Researcher: The target is a DUF3558 domain-containing protein from Nocardiaceae: MRLRQFALPALATAALLVGSCSQQEVTYTVNGEEVEPNTPSGDAADVDPCSVVSDSVLQQLELADVEPFELPQPNGGCEWDGGNTYTKPNLTLWVSGQTEADPHDEMVDVAGVPVNVYSIAGTSGRLIAYFDDLTLSLNYKTGQAAIGTEEALRLAMTDVLAGYSRS

The starting minibinder is: SKRKRKKMIILVKTNGKKPDQFTFSEEQLKKINALTINVNGKIATLTIYEDGSLELSTDDPDLELEIDVDTESSGEVETTIVRIYIKEV

Predicted structure:
Amino acid sequence: MRLRQFALPALATAALLVGSCSQQEVTYTVNGEEVEPNTPSGDAADVDPCSVVSDSVLQQLELADVEPFELPQPNGGCEWDGGNTYTKPNLTLWVSGQTEADPHDEMVDVAGVPVNVYSIAGTSGRLIAYFDDLTLSLNYKTGQAAIGTEEALRLAMTDVLAGYSRS
Amino acid sequence: SKRKRKKMIILVKTNGKKPDQFTFSEEQLKKINALTINVNGKIATLTIYEDGSLELSTDDPDLELEIDVDTESSGEVETTIVRIYIKEV
């Protein structure tokens, strides 16, 4: 018996090619049940936390190429994530409701505003600005970025304070 | 001694794409042992232990994994942020 080689019908071949070009599929299971990721809710607030850090500051932080994403409520905020925490920088802004200052936090002046120093280390740091109506928490991890942690935080917090009209 | 309410935000970035997000309340965390992540048929598992420790693992040699964990406190809420990075190799 002799097998003749025929090409698949053009439509069937095209359908198979479309099927083989499928996008990456990622699924999640918790306790044996498939779950869906949360959908970030639209921000109804007056200020978009992903818009308050200028492109020039993001460039100095080596995050200009990074698409930011909104963090989930109730804390809310924005993250610029370079990807790998050992080689790429990360900037995280949290925006939360009123809270009292931690009495143990060191204070520094940023653009005329007293800001709490939660931590400053060689590769990461956090500044927190407390107000009567909101708290702005900013975390930066340098990865292998050239800018120092404190300088990066001061630049970004200056933009954040201005974006939230805090002077 | 007041107890802060705890929650966990899990960010799963696969192959450098925009992360998927999960938020788990403290009540939900007490009922969760693991988050299983299936990337094109390849399995990674985030195990959540009762003591609050986390372990990201895979038996698949075609997956590279990285995990980063931060904690943020604001008011009466303590949020743990878990960043999971998965790359197919």

Modeller: Every structure and effect on binding here is computationally predicted, not measured.

Researcher: Do Q to K at position 21 and T to I at position 71 make a better or a worse binder?

Modeller: A far worse one, by prediction. In the parent, Q21 hydrogen-bonds to the target backbone at N38 and E70, and T71's backbone to target R126. The variant cannot be placed reliably, so the cause is unclear.

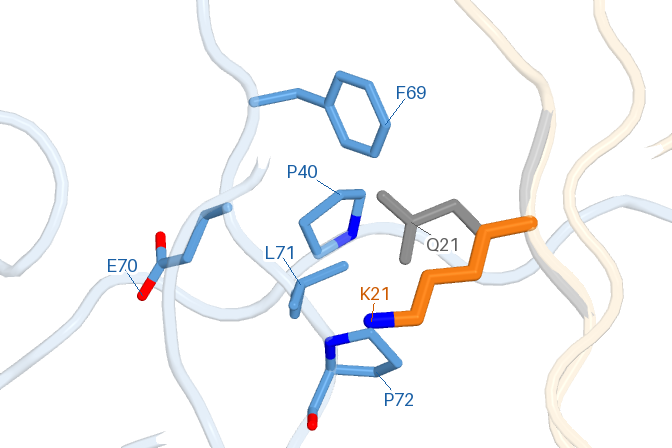
Q to K at position 21, overlaid on the parent's pose near target F69 and E70, with the old side chain gray, the new orange and the target blue. In every panel, a dashed line is a polar contact in that particular model; the text goes by what most predictions agree on, which may be fewer bonds.

Researcher: Should F to A at position 22 and N to D at position 38 go into affinity maturation?

Modeller: No; they are predicted to undermine binding severely. Binder D38 keeps the backbone pairing with target T27. A22 still touches target Y28 and P37, but a methyl group probably covers them less well than a ring.

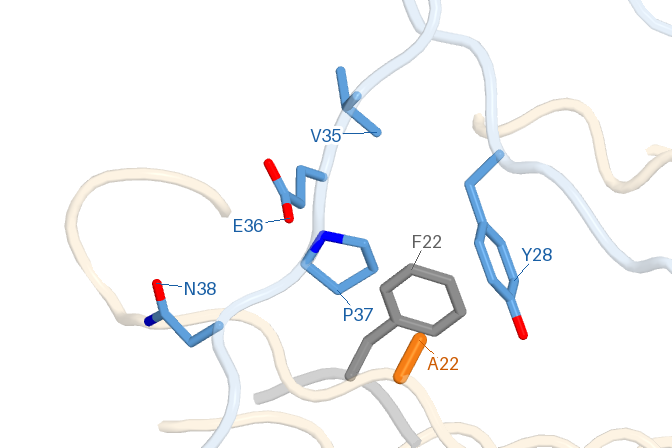
F to A at position 22, beside target Y28 and P37.

Researcher: Are K to R at position 17 and P to A at position 19 expected to enhance or reduce affinity?

Modeller: To reduce it sharply. The parent's K17 grazes target Q24, and P19 rests on target F69. Losing proline may loosen that loop, though the variant's pose is uncertain.

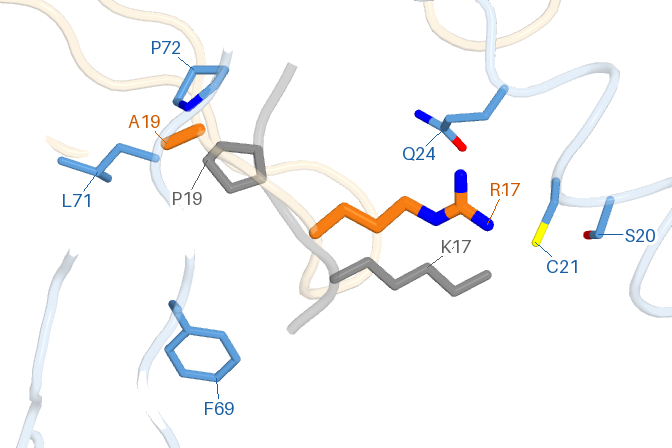
K to R at position 17 and P to A at position 19, near target Q24 and F69.

Researcher: Before I order Q to E at position 21 with E to Q at position 72, do they hurt binding?

Modeller: Yes, predicted binding suffers badly. In a shifted pose, E21 adds contacts with target N38 and P72. Binder position 72 loses its salt bridge to target R126 and contacts with W94 and S137, suggesting its charge matters.

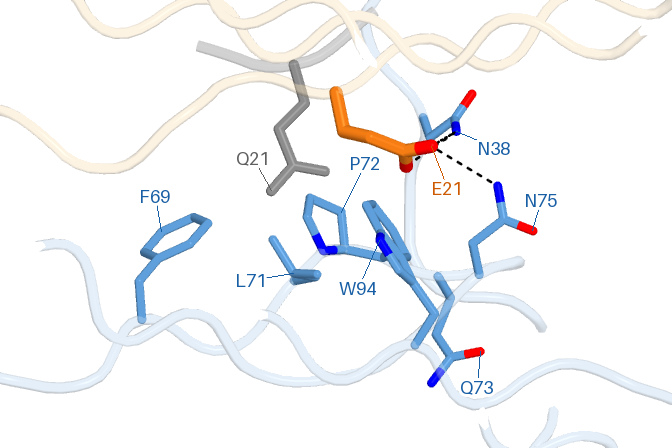
Q to E at position 21, beside target N38 and P72.

Researcher: Is the binder better or worse with K to F at position 13 and Y to R at position 85?

Modeller: Worse, as modelled. Position 13 trades its salt bridge with target D81 for packing on target Y28, while R85 pairs with D81. The pose shifts, and binder I9 and L11 lose their hydrophobic contacts.

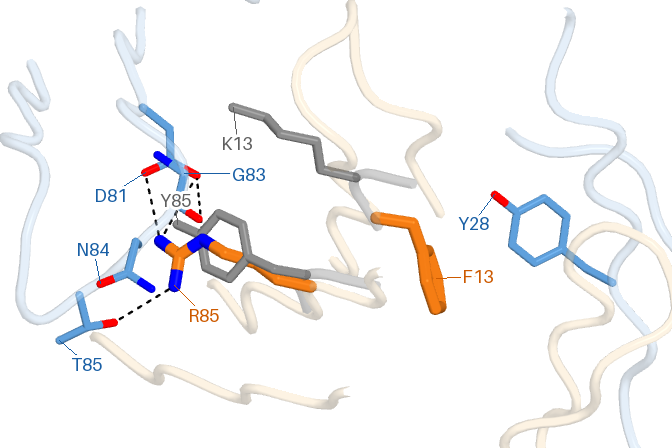
K to F at position 13 and Y to R at position 85, near target Y28 and D81.

Researcher: Should I take forward I to V at position 9 and K to E at position 18?

Modeller: No; computed binding falls steeply. The shorter V9 keeps target P72 but no longer reaches W94. Binder position 18 loses only a glancing contact with target F69.

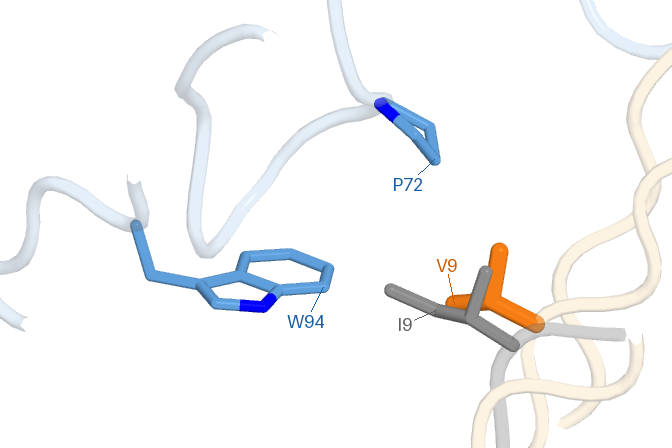
I to V at position 9, near target P72 and W94.

Researcher: Would K to R at position 13 and P to K at position 19 enhance or reduce affinity?

Modeller: A large reduction is expected. R13 retains target D81, and K19 adds salt bridges to target E79 and D81. Lost proline rigidity, or lost contacts such as binder I9 with target P72, may outweigh these.

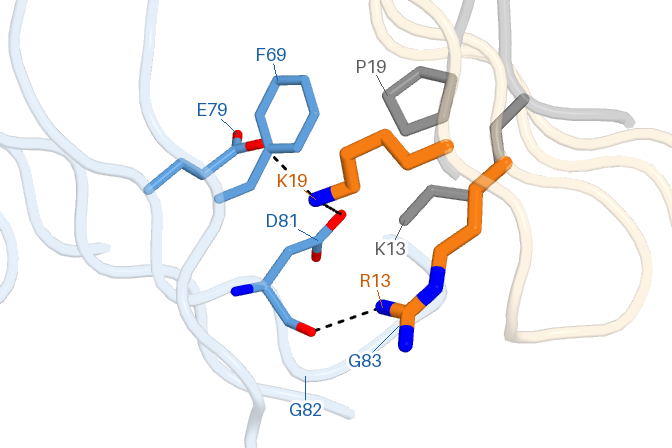
K to R at position 13 and P to K at position 19, near target E79 and D81.

Researcher: Do I to R at position 9 and T to S at position 23 hurt binding?

Modeller: Yes, heavily in the prediction, and no dependable pose emerges. Arginine may suit I9's nonpolar site on target P72 and W94 poorly. T23 bonds to target N38 through its backbone, which serine could also do.

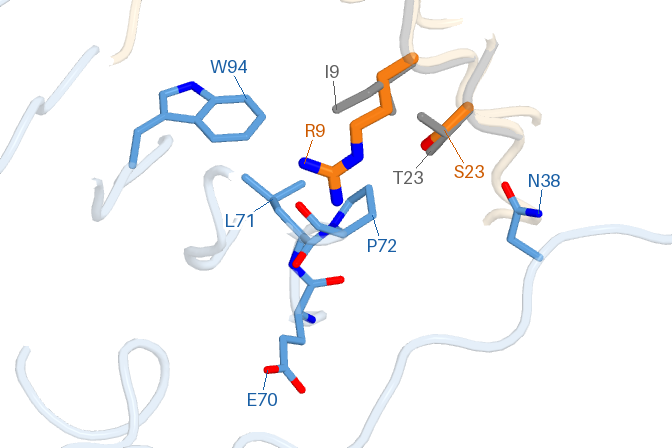
I to R at position 9 and T to S at position 23, overlaid on the parent's pose near target N38, P72 and W94.

Researcher: Do K to Q at position 13 and Y to R at position 85 improve or worsen the binder?

Modeller: It is predicted to be far worse. Position 13 loses its salt bridge and hydrogen bond to target D81. R85 forms its own bridge there, apparently no substitute for the original lysine and tyrosine.

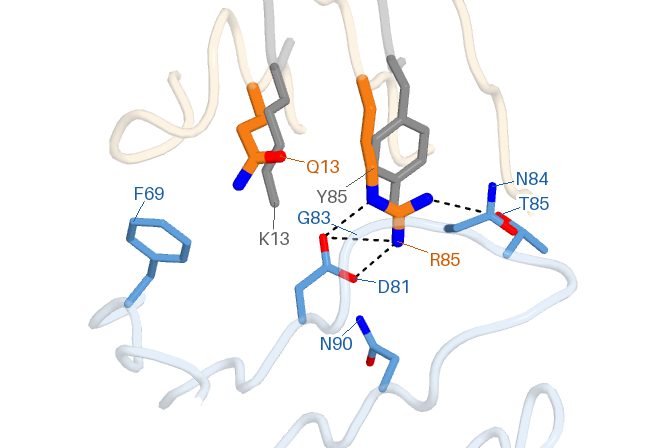
K to Q at position 13 and Y to R at position 85, around target D81.

Researcher: Do V to S at position 12 and V to A at position 39 belong in affinity maturation?

Modeller: No; modelled binding is much weaker, with no trustworthy pose. The parent's V12 lies against target Y28, while V39 only brushes target E25 and V26. Both substitutions remove nonpolar bulk, possibly weakening the strands or their packing.

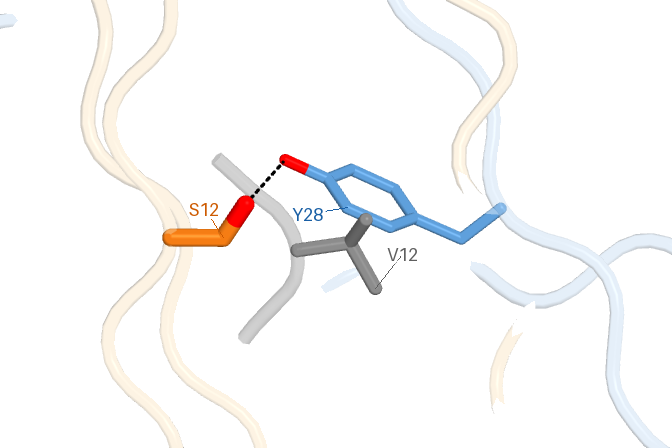
V to S at position 12, beside target Y28.

Researcher: Are I to V at position 9 and T to E at position 79 affinity-enhancing or affinity-reducing?

Modeller: Expected to be strongly reducing. The pose moves, and neither new residue holds a target contact. T79 only skimmed target N75, so losing I9's packing on target P72 and W94 may matter more.

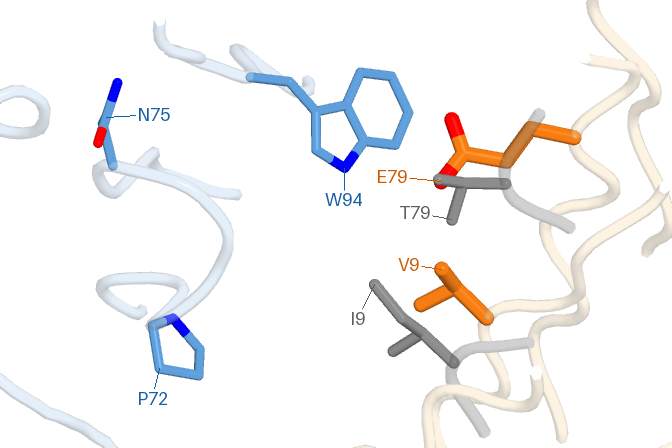
I to V at position 9 and T to E at position 79, near target P72, N75 and W94.

Researcher: Before I order I to E at position 32 with Y to R at position 85, does binding suffer?

Modeller: Yes, greatly, by prediction. E32 gives up isoleucine's packing on target V30, and binder K31 loses its bond to target N31. R85 again bridges to target D81, but its own effect is not isolated.

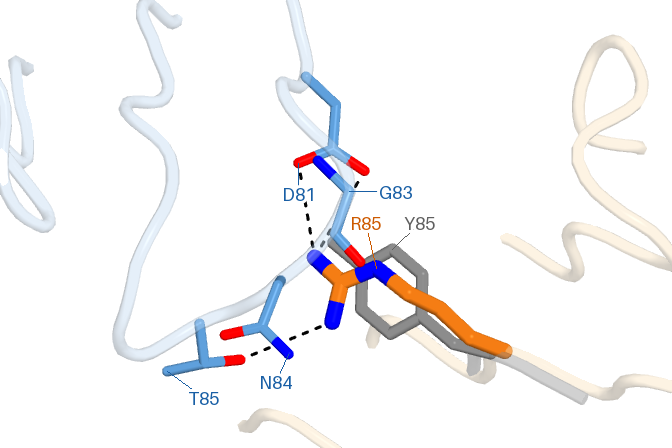
Y to R at position 85, near target D81 and T85.

Researcher: Do I to A at position 9 and F to Y at position 22 give a better or a worse binder?

Modeller: A much worse one, as computed. Y22 keeps target Y28 and P37 and adds V35 and E36. However, A9 hardly reaches target P72 and loses W94, again suggesting position 9 needs nonpolar bulk.

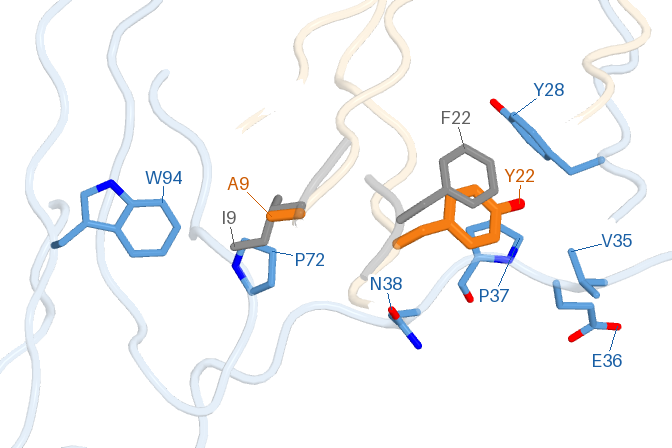
I to A at position 9 and F to Y at position 22, near target Y28, P37 and P72.

Researcher: Should Q to F at position 21 and A to Q at position 34 go forward?

Modeller: Yes; they are predicted to boost binding, and this variant becomes the parent. F21 keeps the backbone pairing with target N38 and spreads its ring over N38, T39, P40, F69 and P72, a largely nonpolar patch. Q34 makes backbone bonds to target N31, which alanine scarcely touched. Either substitution could contribute.

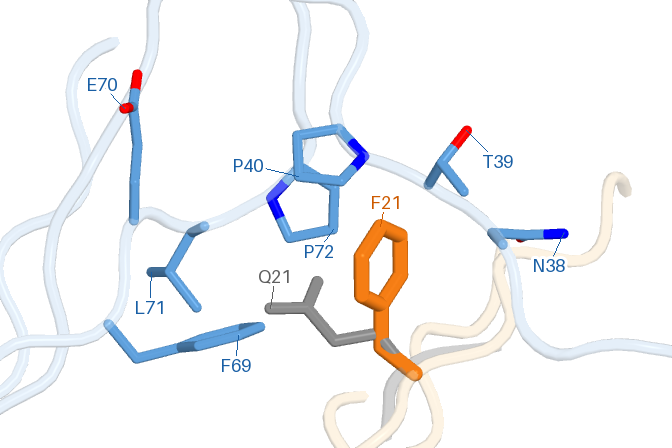
Q to F at position 21, among target P40, F69 and P72.

Researcher: Would D to M at position 20 and Y to T at position 85 raise or lower affinity?

Modeller: They are expected to lower it drastically. The parent's D20 hydrogen-bonds to target Y28, and Y85 to target D81. Methionine is a poor acceptor and threonine may be too short, though no reliable pose confirms this.

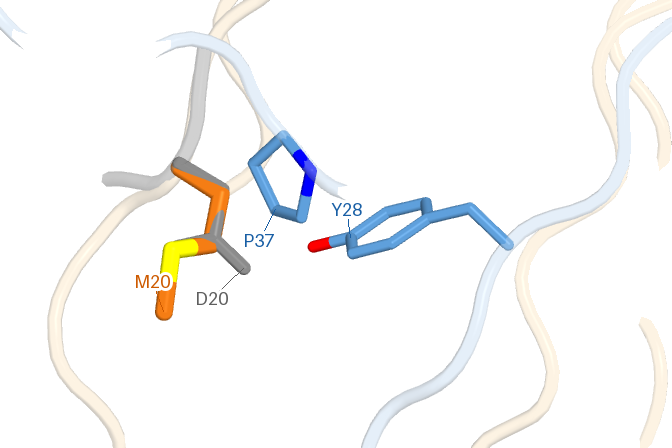
D to M at position 20, overlaid on the parent's pose near target Y28 and P37.

Researcher: Do N to D at position 33 and G to D at position 75 harm binding?

Modeller: Yes, predicted binding suffers. D33 keeps the backbone bond to target N31, and D75 engages target T99 and E100, where glycine made little contact. But the pose shifts and binder I9 leaves target W94, which may explain the decline.

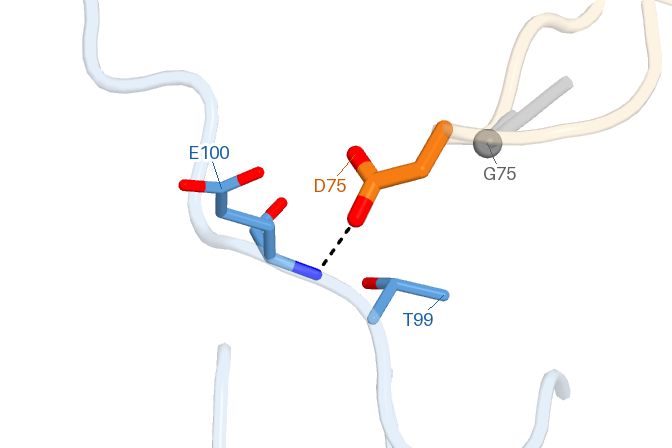
G to D at position 75, near target T99 and E100, with the parent overlaid on the new pose.

Researcher: Is the binder better or worse with T to I at position 14 and G to D at position 75?

Modeller: Better, by prediction, so both are kept. In a shifted pose, I14 sits on target V26 as threonine did, plausibly a better hydrophobic match. D75 only grazes target Q98 and T99. The contacts do not settle which substitution helps.

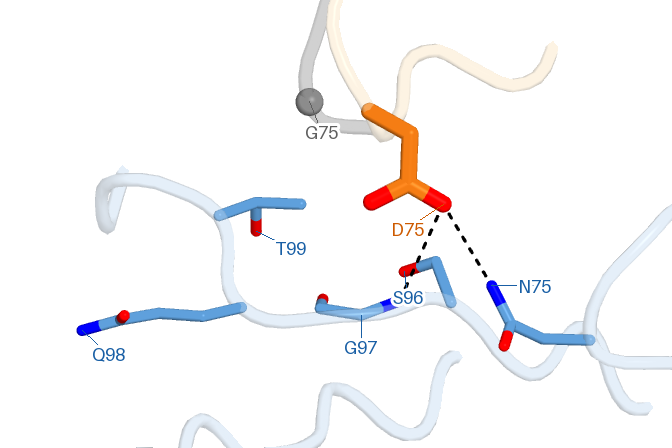
G to D at position 75, near target Q98 and T99.

Researcher: Which design is best overall?

Modeller: The predictions favor the one carrying I14, F21, Q34 and D75: SKRKRKKMIILVKINGKKPDFFTFSEEQLKKINQLTINVNGKIATLTIYEDGSLELSTDDPDLELEIDVDTESSDEVETTIVRIYIKEV

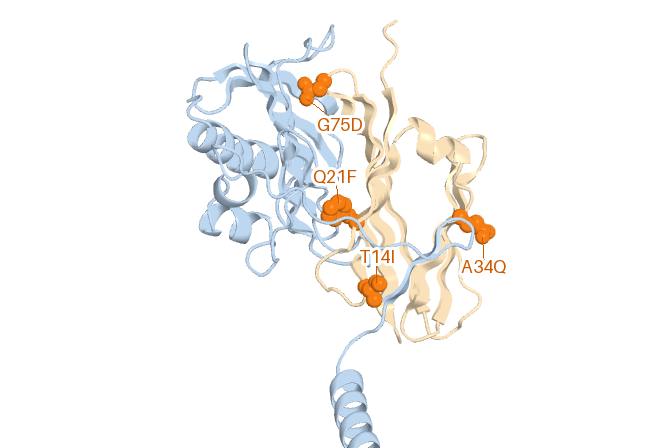
The final complex, with the target pale blue, the binder pale orange and side chains changed from the start as orange spheres.

Researcher: What does this target want from a binder?

Modeller: The predictions favor backbone pairing supported by hydrophobic side chains. Binder positions 34, 36, 38 and 40 pair with the target stretch from E25 to N31. Favored packing puts isoleucine at 9 on target P72 and W94, phenylalanine at 21 on target P40 and P72, and proline at 19 on target F69. Nonpolar residues at 12, 14 and 32 and an aromatic at 22 cover target V26, Y28 and V30.

Among polar contacts, they favor binder K13 and Y85 at target D81, binder D20 at target Y28, and binder E72 at target R126. Salt bridges from binder D68 and D70 to target K141, and binder R83 to target E79, are present but untested.

They disfavor shrinking or charging position 9, replacing P19, K13 or Y85, and putting polar residues at 12 or 32. Because substitutions come in pairs, each single-position preference remains an inference.